Student: The target is a putative 2-succinyl-6-hydroxy-2,4-cyclohexadiene-1-carboxylate synthase from Vibrio.

Target sequence: MPLNIHSGKSLNSSQLNALRPVQNKPALRLLFVHGFLGSSQDWLSLVEYLPATWDLYALDLPGHGRASDMPIPSDFDGFVENICQQLQRLPDSQALENPVPDEQVPVFLVGYSLGARLLMHLALQIQQRNIAIAGFVLEGGNFGLQLGSEKQERWQNDCRWIDRFAQQALPDVLHDWYQQPVFSSLTSEQKSRLVEERSRNDGKALAKVMAVTSLAKQEYLLPELHSAGQSTQYKIYYVVGEHDAKFSHLYAQNKVPYEVISGAGHNTHKEQPHIYAQKLTQLLSIAQTN

Starting minibinder: MPSSSPSGSSSSPARRRFLEELQAVKKELAGLREEIEKGGMSPEEARARVQRAIERLAEAREDNPDDEEAQAAVEEQLDKAFKLLDRFDPF

Predicted complex (target, then binder):
Amino acid sequence: MPLNIHSGKSLNSSQLNALRPVQNKPALRLLFVHGFLGSSQDWLSLVEYLPATWDLYALDLPGHGRASDMPIPSDFDGFVENICQQLQRLPDSQALENPVPDEQVPVFLVGYSLGARLLMHLALQIQQRNIAIAGFVLEGGNFGLQLGSEKQERWQNDCRWIDRFAQQALPDVLHDWYQQPVFSSLTSEQKSRLVEERSRNDGKALAKVMAVTSLAKQEYLLPELHSAGQSTQYKIYYVVGEHDAKFSHLYAQNKVPYEVISGAGHNTHKEQPHIYAQKLTQLLSIAQTN
Amino acid sequence: MPSSSPSGSSSSPARRRFLEELQAVKKELAGLREEIEKGGMSPEEARARVQRAIERLAEAREDNPDDEEAQAAVEEQLDKAFKLLDRFDPF
């Protein structure tokens, strides 16, 4: 496992996208992690609204973007390991393992949907991995399903999507995908543009990603995340769109403190990039104040 | 205002409409849960009907913004409805 990661750099060297690097003492560094069907490009609309002193990177997850032909990890831990390997490719990555208190650039990880769920797993492994991450921003992340019956029913539904992604023409699958209620905040024109954009993905790779990262395969993480939220070593922030009824309810019902992105549905960073960037700036500038 | 409504507190048209709507949605959700468990409904139909139930609950909540008991009753049903959606929703 470890030896072949660096030997595949012609296939893996493009997972990490430098959206806007800062070479001279950045105030902080962000690594963005997209959701299912997404890519590192999903974060570009934020760049102009974020402080010029912030060092901005985004990841292409296995099966997505420039990593579309990369082998798909076999479980959540494999995806988390991949994220950790990309962290090692950031500037000054050795400081993450051996921090120098007054010289370390704080690193925050920002994840949307699937990316948020993967970062939940990483957050719970931070101490085990001995990685100095300053915090996590989790947009629209689901804590998982508590009951075995719920997981079984979810898995049956996901298998139908998995089969479609593996076997059917991707534009047809995506047309139906974007009819799901979670996308109700999008106009028909926005959905059509997403279908066109996301049809550049590899359906068979996406099927494997869904099979591995299905919500049915995830442990229920809320109790451990609640305990982790009490940590003084790193911060966890939750973000939800104003019109995202399901996730607003999820966080409110479970008494999870969260930040609201006005005017946004589920995909807040794409729907309201300026407001999203203002919220990040507010949250992360406060986290750094003396 | 509520103290002067013996015709309003237990029998007001707005309160009756709310209780009737809440009861109808509770019955719809219970029926959906049973039908889904039996495998007698397509995922597309199930998703659409659960989404409609959610919309009805959201409207009922907006119509009763200052009624804490109504808000709690609606929130309980929303929780059940969103848990049903977790069977189909990609997130």
């Amino acid at each position: 496992m470890p030896l072949n990661i660096h030997s595949g750099k012609s296939l893996n060297s493009s997972q990490l996208n430098a959206l806007r690097p800062v070479q001279n003492k950045p105030a902080l560094r962000l690594l963005f992690v997209h959701g299912f069907l997404g890519s590192s490009q999903d974060w570009l609309s934020l760049v102009e609204y974020l402080p010029a002193t912030w060092d901005l990177y985004a990841l292409d997850l296995p099966g997505h973007g420039r990593a579309s032909d990369m082998p798909i990890p076999s479980d959540f831990d494999g995806f988390v390991e991949n994220i950790c390997q990309q962290l090692q490719r950031l500037p000054d990555s050795q400081a993450l393992e051996n921090p120098v208190p007054d010289e370390q650039v704080p690193v925050f990880l920002v994840g949307y949907s699937l990316g948020a769920r993967l970062l939940m797993h990483l957050a719970l492994q931070i101490q085990q991995r001995n990685i100095a991450i300053a915090g996590f921003v989790l947009e629209g992340g689901n804590f998982g399903l508590q009951l075995g019956s719920e997981k079984q029913e979810r898995w049956q539904n996901d298998c139908r999507w998995i089969d479609r992604f593996a076997q059917q023409a991707l534009p047809d699958v995506l047309h139906d995908w974007y009819q799901q209620p979670v996308f109700s905040s999008l106009t028909s024109e926005q959905k059509s543009r997403l279908v066109e954009e996301r049809s550049r993905n590899d359906g068979k790779a996406l099927a494997k990603v869904m099979a591995v990262t299905s919500l049915a395969k995830q442990e229920y993480l809320l109790p451990e995340l609640h305990s982790a939220g009490q940590s003084t070593q790193y911060k966890i922030y939750y973000v939800v769109g104003e019109h995202d009824a399901k996730f607003s309810h999820l966080y409110a019902q479970n008494k999870v403190p969260y930040e609201v992105i006005s005017g946004a549905g589920h995909n807040t960073h794409k729907e309201q990039p300026h407001i999203y960037a203002q919220k990040l700036t507010q949250l992360l500038s406060i986290a750094q104040t003396n | 205002m509520p103290s002067s409504s013996p015709s309003g507190s237990s029998s007001s048209p707005a309160r009756r409409r709310f209780l009737e709507e809440l009861q109808a949605v509770k019955k719809e959700l219970a029926g959906l849960r049973e039908e889904i468990e039996k495998g007698g409904m397509s995922p597309e139909e199930a998703r659409a009907r659960v989404q409609r139930a959610i919309e009805r609950l959201a409207e009922a909540r907006e119509d009763n913004p200052d009624d804490e008991e109504a808000q709690a009753a609606v929130e309980e049903q929303l929780d059940k409805a969103f848990k049903l959606l977790d069977r189909f929703d990609p997130f």

Tutor: Every structure and outcome here comes from a computational prediction, and none from an assay.

Student: The first round is Leu78Tyr, in the binder's third helix, where leucine grazes the target's His249. True or false: the variant is predicted to outperform the starting design.

Tutor: False, it is predicted to underperform. No reliable bound arrangement emerges, so I can only suggest that the bulky ring fits poorly here. The starting sequence remains the working design.

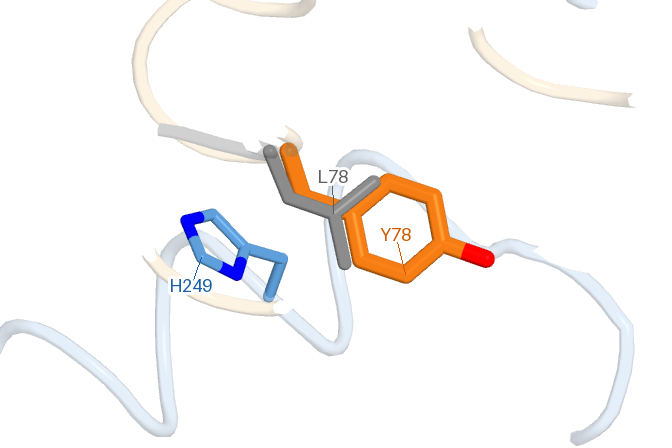
Leu78Tyr beside the target's His249, with the old side chain gray, the new one orange and target residues blue. Here and below, any dashes link polar atoms that lie close in one sampled model; the discussion ignores those that don't recur across predictions.

Student: The binder's terminal Phe91 rests against the target's Val182, Phe183, Phe247 and His266, and hydrogen-bonds through backbone with Lys246. Any predicted benefit from Phe91Ile?

Tutor: Yes, a large one, and we keep it. Isoleucine retains those partners and adds the target's Trp177 and Gln180. The binder shifts, pairing its Lys83 with the target's Glu150. A compact, branched side chain probably settles into this largely hydrophobic pocket better than a flat ring.

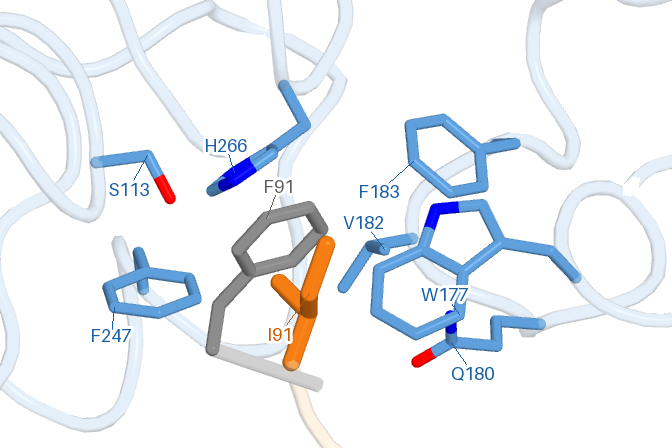
Phe91Ile among the target's Trp177, Gln180, Val182, Phe183, Phe247 and His266.

Student: Next come Glu75Leu, Asp89Lys and Pro90Ala. Glu75 brushes the target's His249. In the binder's tail, Asp89 touches the target's Gln180, while Pro90 lies against Trp161 and Trp177 and makes a backbone hydrogen bond with Arg154. True or false: these changes would cost predicted binding.

Tutor: True, a great deal is lost, and the model cannot place the binder with confidence. Removing proline may loosen the tail, and lysine may be repelled by the target's Arg154 and Lys246, but the effects cannot be separated.

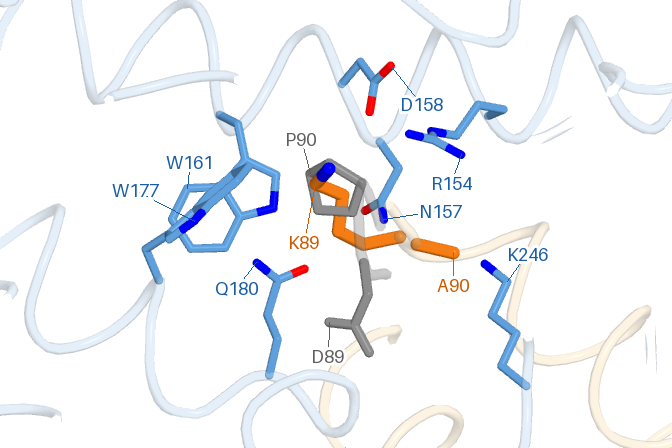
Pro90Ala and Asp89Lys near the target's Arg154, Trp161, Trp177, Gln180 and Lys246.

Student: Gln51, in the binder's second helix, touches the target's Pro181. Asp79, in the third, hydrogen-bonds to the target's Gln253. Do Gln51Tyr and Asp79Thr weaken modelled binding?

Tutor: Yes, they do. Tyrosine still meets Pro181, and threonine bonds to the target's His249 as well as Gln253. However, the binder's Ile91 packs less closely with the target's Gln180, so a disturbed tail might be responsible.

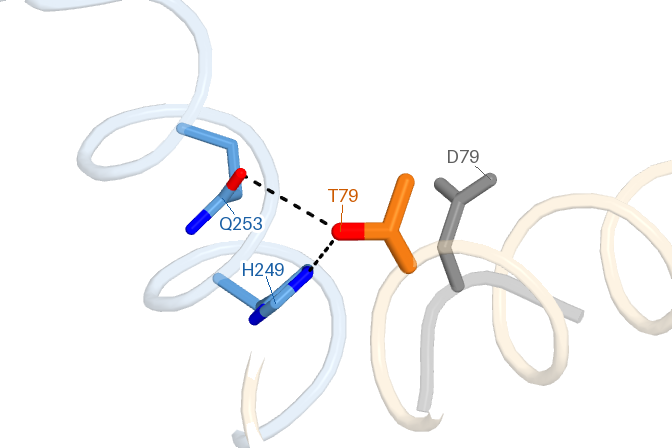
Asp79Thr with the target's His249 and Gln253.

Student: Returning to the binder's Leu78, which skims the target's His249, and Asp79, bonded to the target's Gln253: do Leu78Val and Asp79Asn bring about stronger predicted binding?

Tutor: No, it weakens. Valine packs against His249, and asparagine bonds to that histidine instead of Gln253. Valine is less comfortable in a helix than leucine, which could matter, but the contacts give no clear explanation.

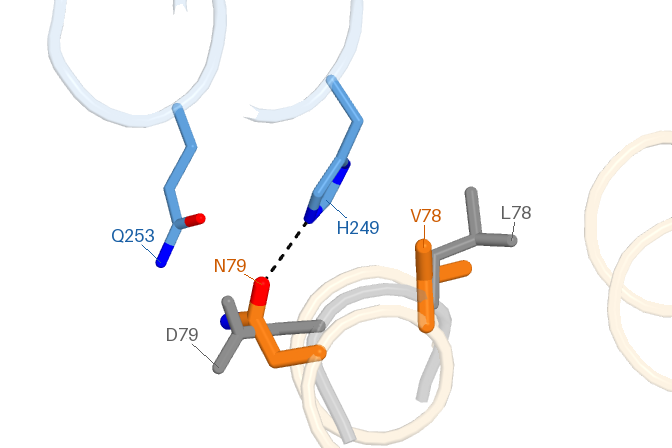
Asp79Asn and Leu78Val near the target's His249 and Gln253.

Student: Take Gln51Tyr alone, replacing the glutamine against the target's Pro181. Is this variant expected to bind more tightly than the working design?

Tutor: No, predicted binding is weaker. Tyrosine keeps Pro181 and adds a hydrogen bond to the target's Ser184, yet the binder's Ile91 again loses packing against the target's Gln180. The ring may nudge the tail out of place. It could also account for the earlier loss alongside Asp79Thr.

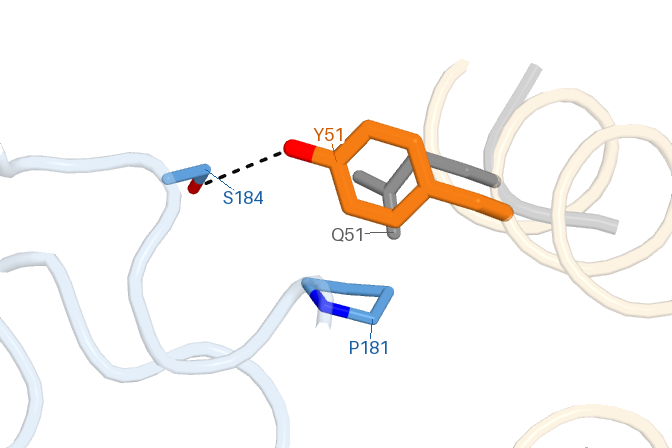
Gln51Tyr beside the target's Pro181 and Ser184.

Student: Now Gln51Ala, Glu75Tyr and Phe82Leu. The first two positions sit by the target's Pro181 and His249, respectively. Phe82, in the binder's third helix, lies across the target's Ala245, Lys246 and His249. True or false: this variant should outperform the working design.

Tutor: False, it is predicted to do worse. Alanine keeps Pro181 and tyrosine leans on His249, but leucine no longer reaches Ala245. The salt bridge from the binder's Lys83 to the target's Glu150 also disappears. Either loss could contribute.

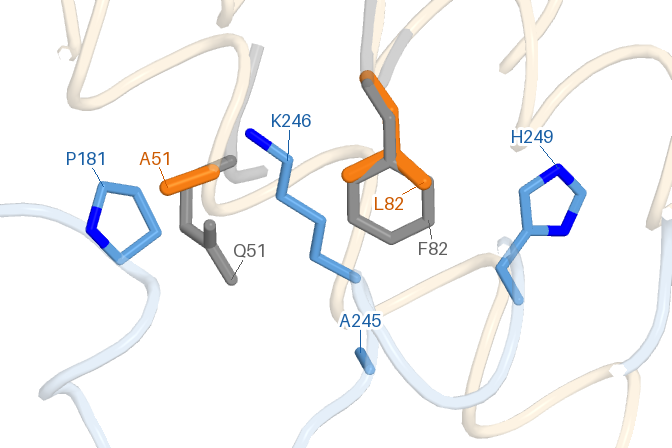
Phe82Leu and Gln51Ala with the target's Pro181, Ala245, Lys246 and His249.

Student: Is there any predicted benefit from Phe82Leu by itself, at that same patch of the target's Ala245, Lys246 and His249?

Tutor: None. It is a large liability, leaving no dependable model of the complex. The broad ring probably covers this patch in a way leucine cannot. The previous round's other changes may have partly compensated.

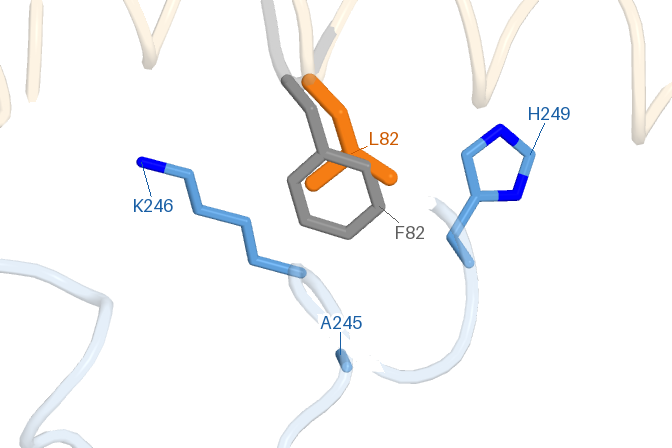
Phe82Leu with the target's Ala245, Lys246 and His249.

Student: The binder's Lys83 forms a salt bridge with the target's Glu150, and its Asp89 touches the target's Gln180. True or false: Lys83Arg with Asp89Glu would cost predicted binding.

Tutor: False, it gains binding in the model, and both changes join the working design. Arginine preserves the salt bridge. Glutamate meets the target's Pro181 and makes a backbone hydrogen bond with Arg154, while the binder's Asp79 moves toward the target's His249. Longer side chains with unchanged charges may fit better, though neither earns the credit alone.

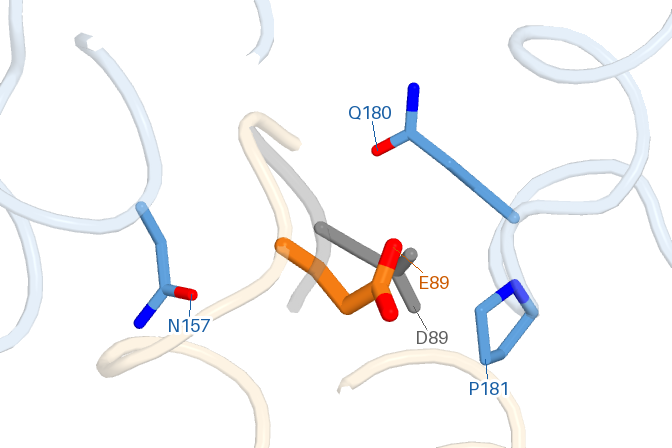
Asp89Glu near the target's Asn157, Gln180 and Pro181.

Student: Arg47, in the binder's second helix, rests on the target's Pro181, and Glu75 now hydrogen-bonds to the target's His249. Do Arg47Gln and Glu75Gln weaken predicted binding?

Tutor: Yes. Both glutamines keep those partners, but the binder's Pro90 loses its backbone hydrogen bond with the target's Arg154, and Ile91 loses those with Gln180 and Lys246. New contacts from the binder's Glu89 apparently cannot make up for that.

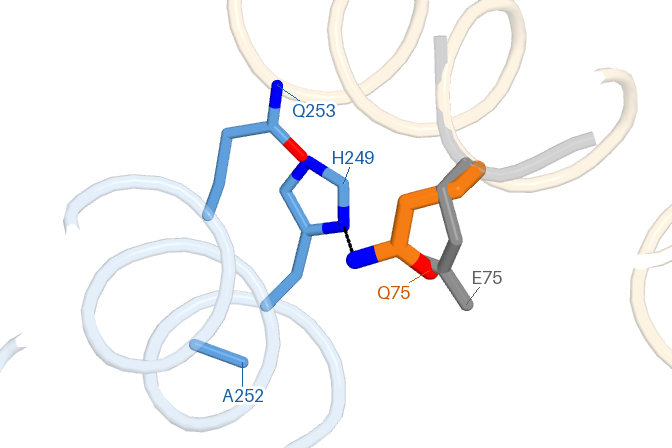
Glu75Gln near the target's His249, Ala252 and Gln253.

Student: Near the end of the binder's third helix, Asp86 hydrogen-bonds to the target's Asn142, touches Leu145 and pairs with Lys246. Arg87 pairs with the target's Glu153. Do Asp86Leu and Arg87Gln give stronger predicted binding?

Tutor: No, it weakens sharply. Leucine packs against Leu145 and Lys246 but cannot replace aspartate's polar bonds. Glutamine touches the target's Glu150 and Glu153 without a salt bridge. I suspect the lost aspartate, since a lysine and an asparagine suit an acidic partner, but this pair cannot prove it.

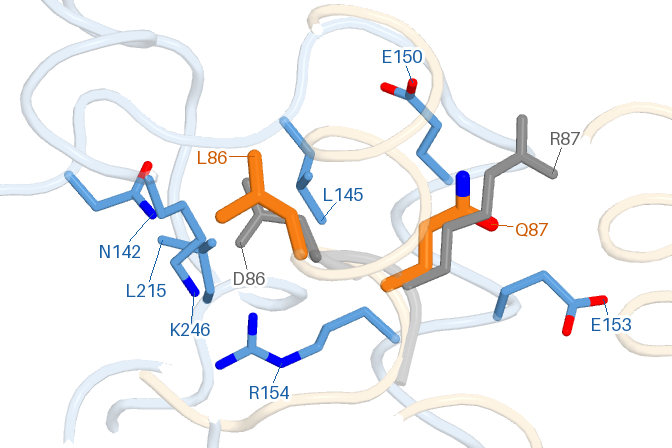
Asp86Leu and Arg87Gln among the target's Asn142, Leu145, Glu150, Glu153, Arg154 and Lys246.

Student: Consider Glu75Thr with Ile91Val. Glu75 bonds to the target's His249, and Ile91 contacts the target's Trp177, Gln180, Val182, Phe183 and His266. Is the variant expected to bind more tightly?

Tutor: No, predicted binding is essentially unchanged, so the working design stays. Threonine only brushes His249 and the target's Gln253. Valine loses Phe183 but keeps the other partners and the backbone hydrogen bonds. The pocket seems to tolerate a smaller branched hydrophobe.

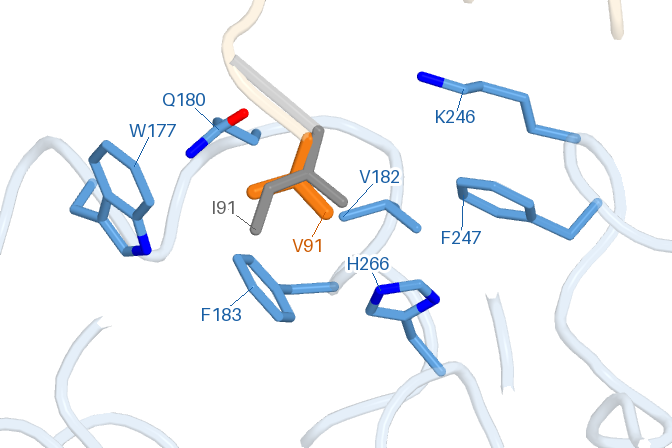
Ile91Val among the target's Trp177, Gln180, Val182, Phe183 and His266.

Student: Phe82Asp replaces the ring on the target's Ala245, Lys246 and His249, while Ile91Ser replaces the isoleucine in that pocket. True or false: the variant is predicted to outperform the working design.

Tutor: False, it falls far short, with no trustworthy binding geometry. Small polar side chains presumably leave both hydrophobic contact areas poorly covered, although their shares of the loss are unknown.

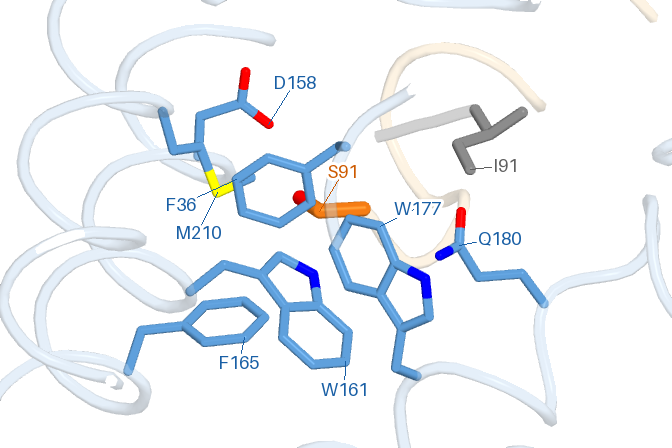
Ile91Ser laid onto the earlier design's pose, near the target's Trp161, Trp177, Gln180 and Met210.

Student: The binder's Glu75 and Asp79 both hydrogen-bond to the target's His249, and its Arg87 pairs with the target's Glu153. Any predicted benefit from Glu75Asn, Asp79Thr and Arg87Thr?

Tutor: Yes, a clear one, and all are carried forward. Asn75 packs against His249 and the target's Gln253, and both it and Thr79 hydrogen-bond with His249. Thr87 touches the target's Glu150 and Glu153, and its backbone bonds to that of Arg154. Compact neutral side chains may let the helix sit more snugly. Credit is shared, but the Glu153 salt bridge appears dispensable.

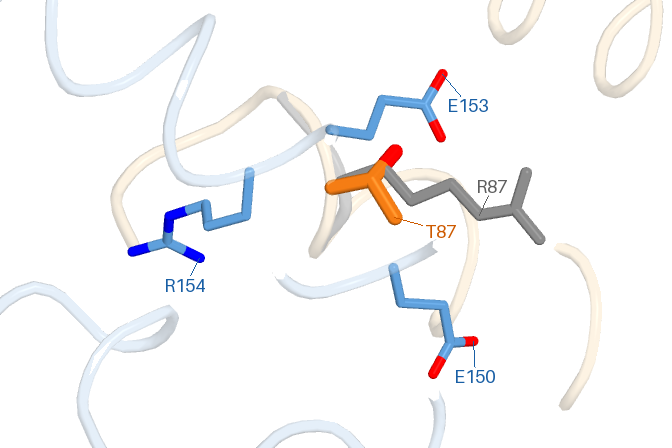
Arg87Thr beside the target's Glu150, Glu153 and Arg154.

Student: Glu37, in the binder's first helix, grazes the target's Glu153. Pro90 nestles against the target's Trp161, Trp177, Gln180 and Met210. True or false: Glu37Lys with Pro90Glu would cost predicted binding.

Tutor: True, and heavily. Lysine still hardly reaches Glu153. Glutamate gains a salt bridge with the target's Arg154, but sits near the negatively charged Asp158 and loses Met210. Putting a charge among tryptophans while giving up proline's rigidity is the likelier cause.

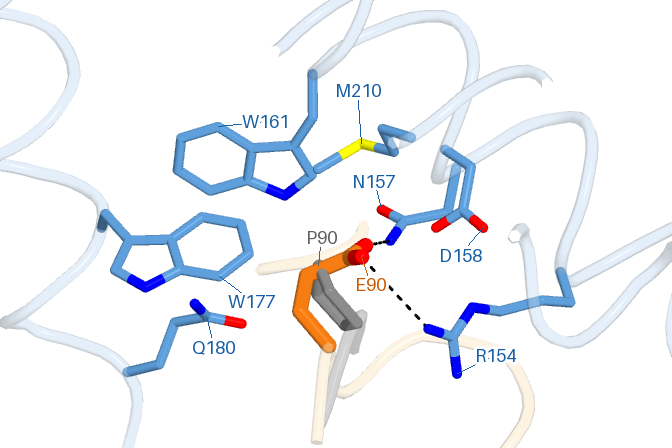
Pro90Glu among the target's Arg154, Asp158, Trp161, Trp177, Gln180 and Met210.

Student: Which design is best overall?

Tutor: The one carrying Glu75Asn, Asp79Thr, Lys83Arg, Arg87Thr, Asp89Glu and Phe91Ile. It has a confidently modelled interface and is predicted to bind far better than the start.

Final sequence: MPSSSPSGSSSSPARRRFLEELQAVKKELAGLREEIEKGGMSPEEARARVQRAIERLAEAREDNPDDEEAQAAVNEQLTKAFRLLDTFEPI

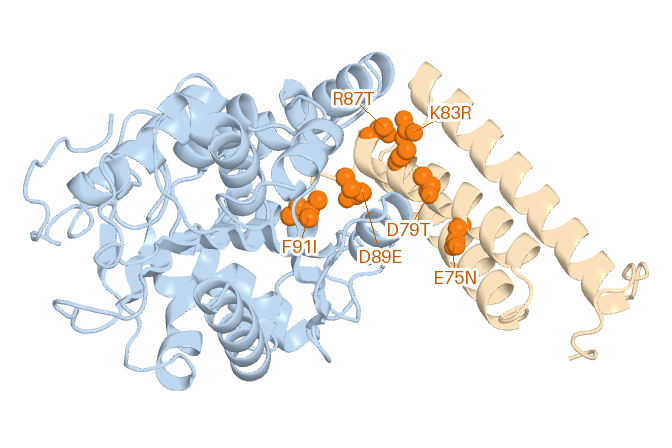
The final complex, with the target pale blue, the binder pale orange and side chains that differ from the start as orange spheres.

Student: What does this target want from a binder?

Tutor: The predictions favor a binder anchored by its third helix and tail. Position 91 suits a branched hydrophobe, isoleucine or perhaps valine, in the pocket around the target's Trp177, Val182 and His266. Phenylalanine is preferred at 82, over the target's Ala245, Lys246 and His249.

From combined changes, the predictions also favor proline at 90 against the target's tryptophans, aspartate at 86 for its Asn142 and Lys246, arginine at 83 for its Glu150, and glutamate at 89. Compact, neutral polar residues work together at 75, 79 and 87.

They disfavor tyrosine at 51 or 78, leucine at 82, and combinations that make the hydrophobic anchors polar. Above all, they discourage gaining a contact at the expense of the tail's packing and backbone hydrogen bonds.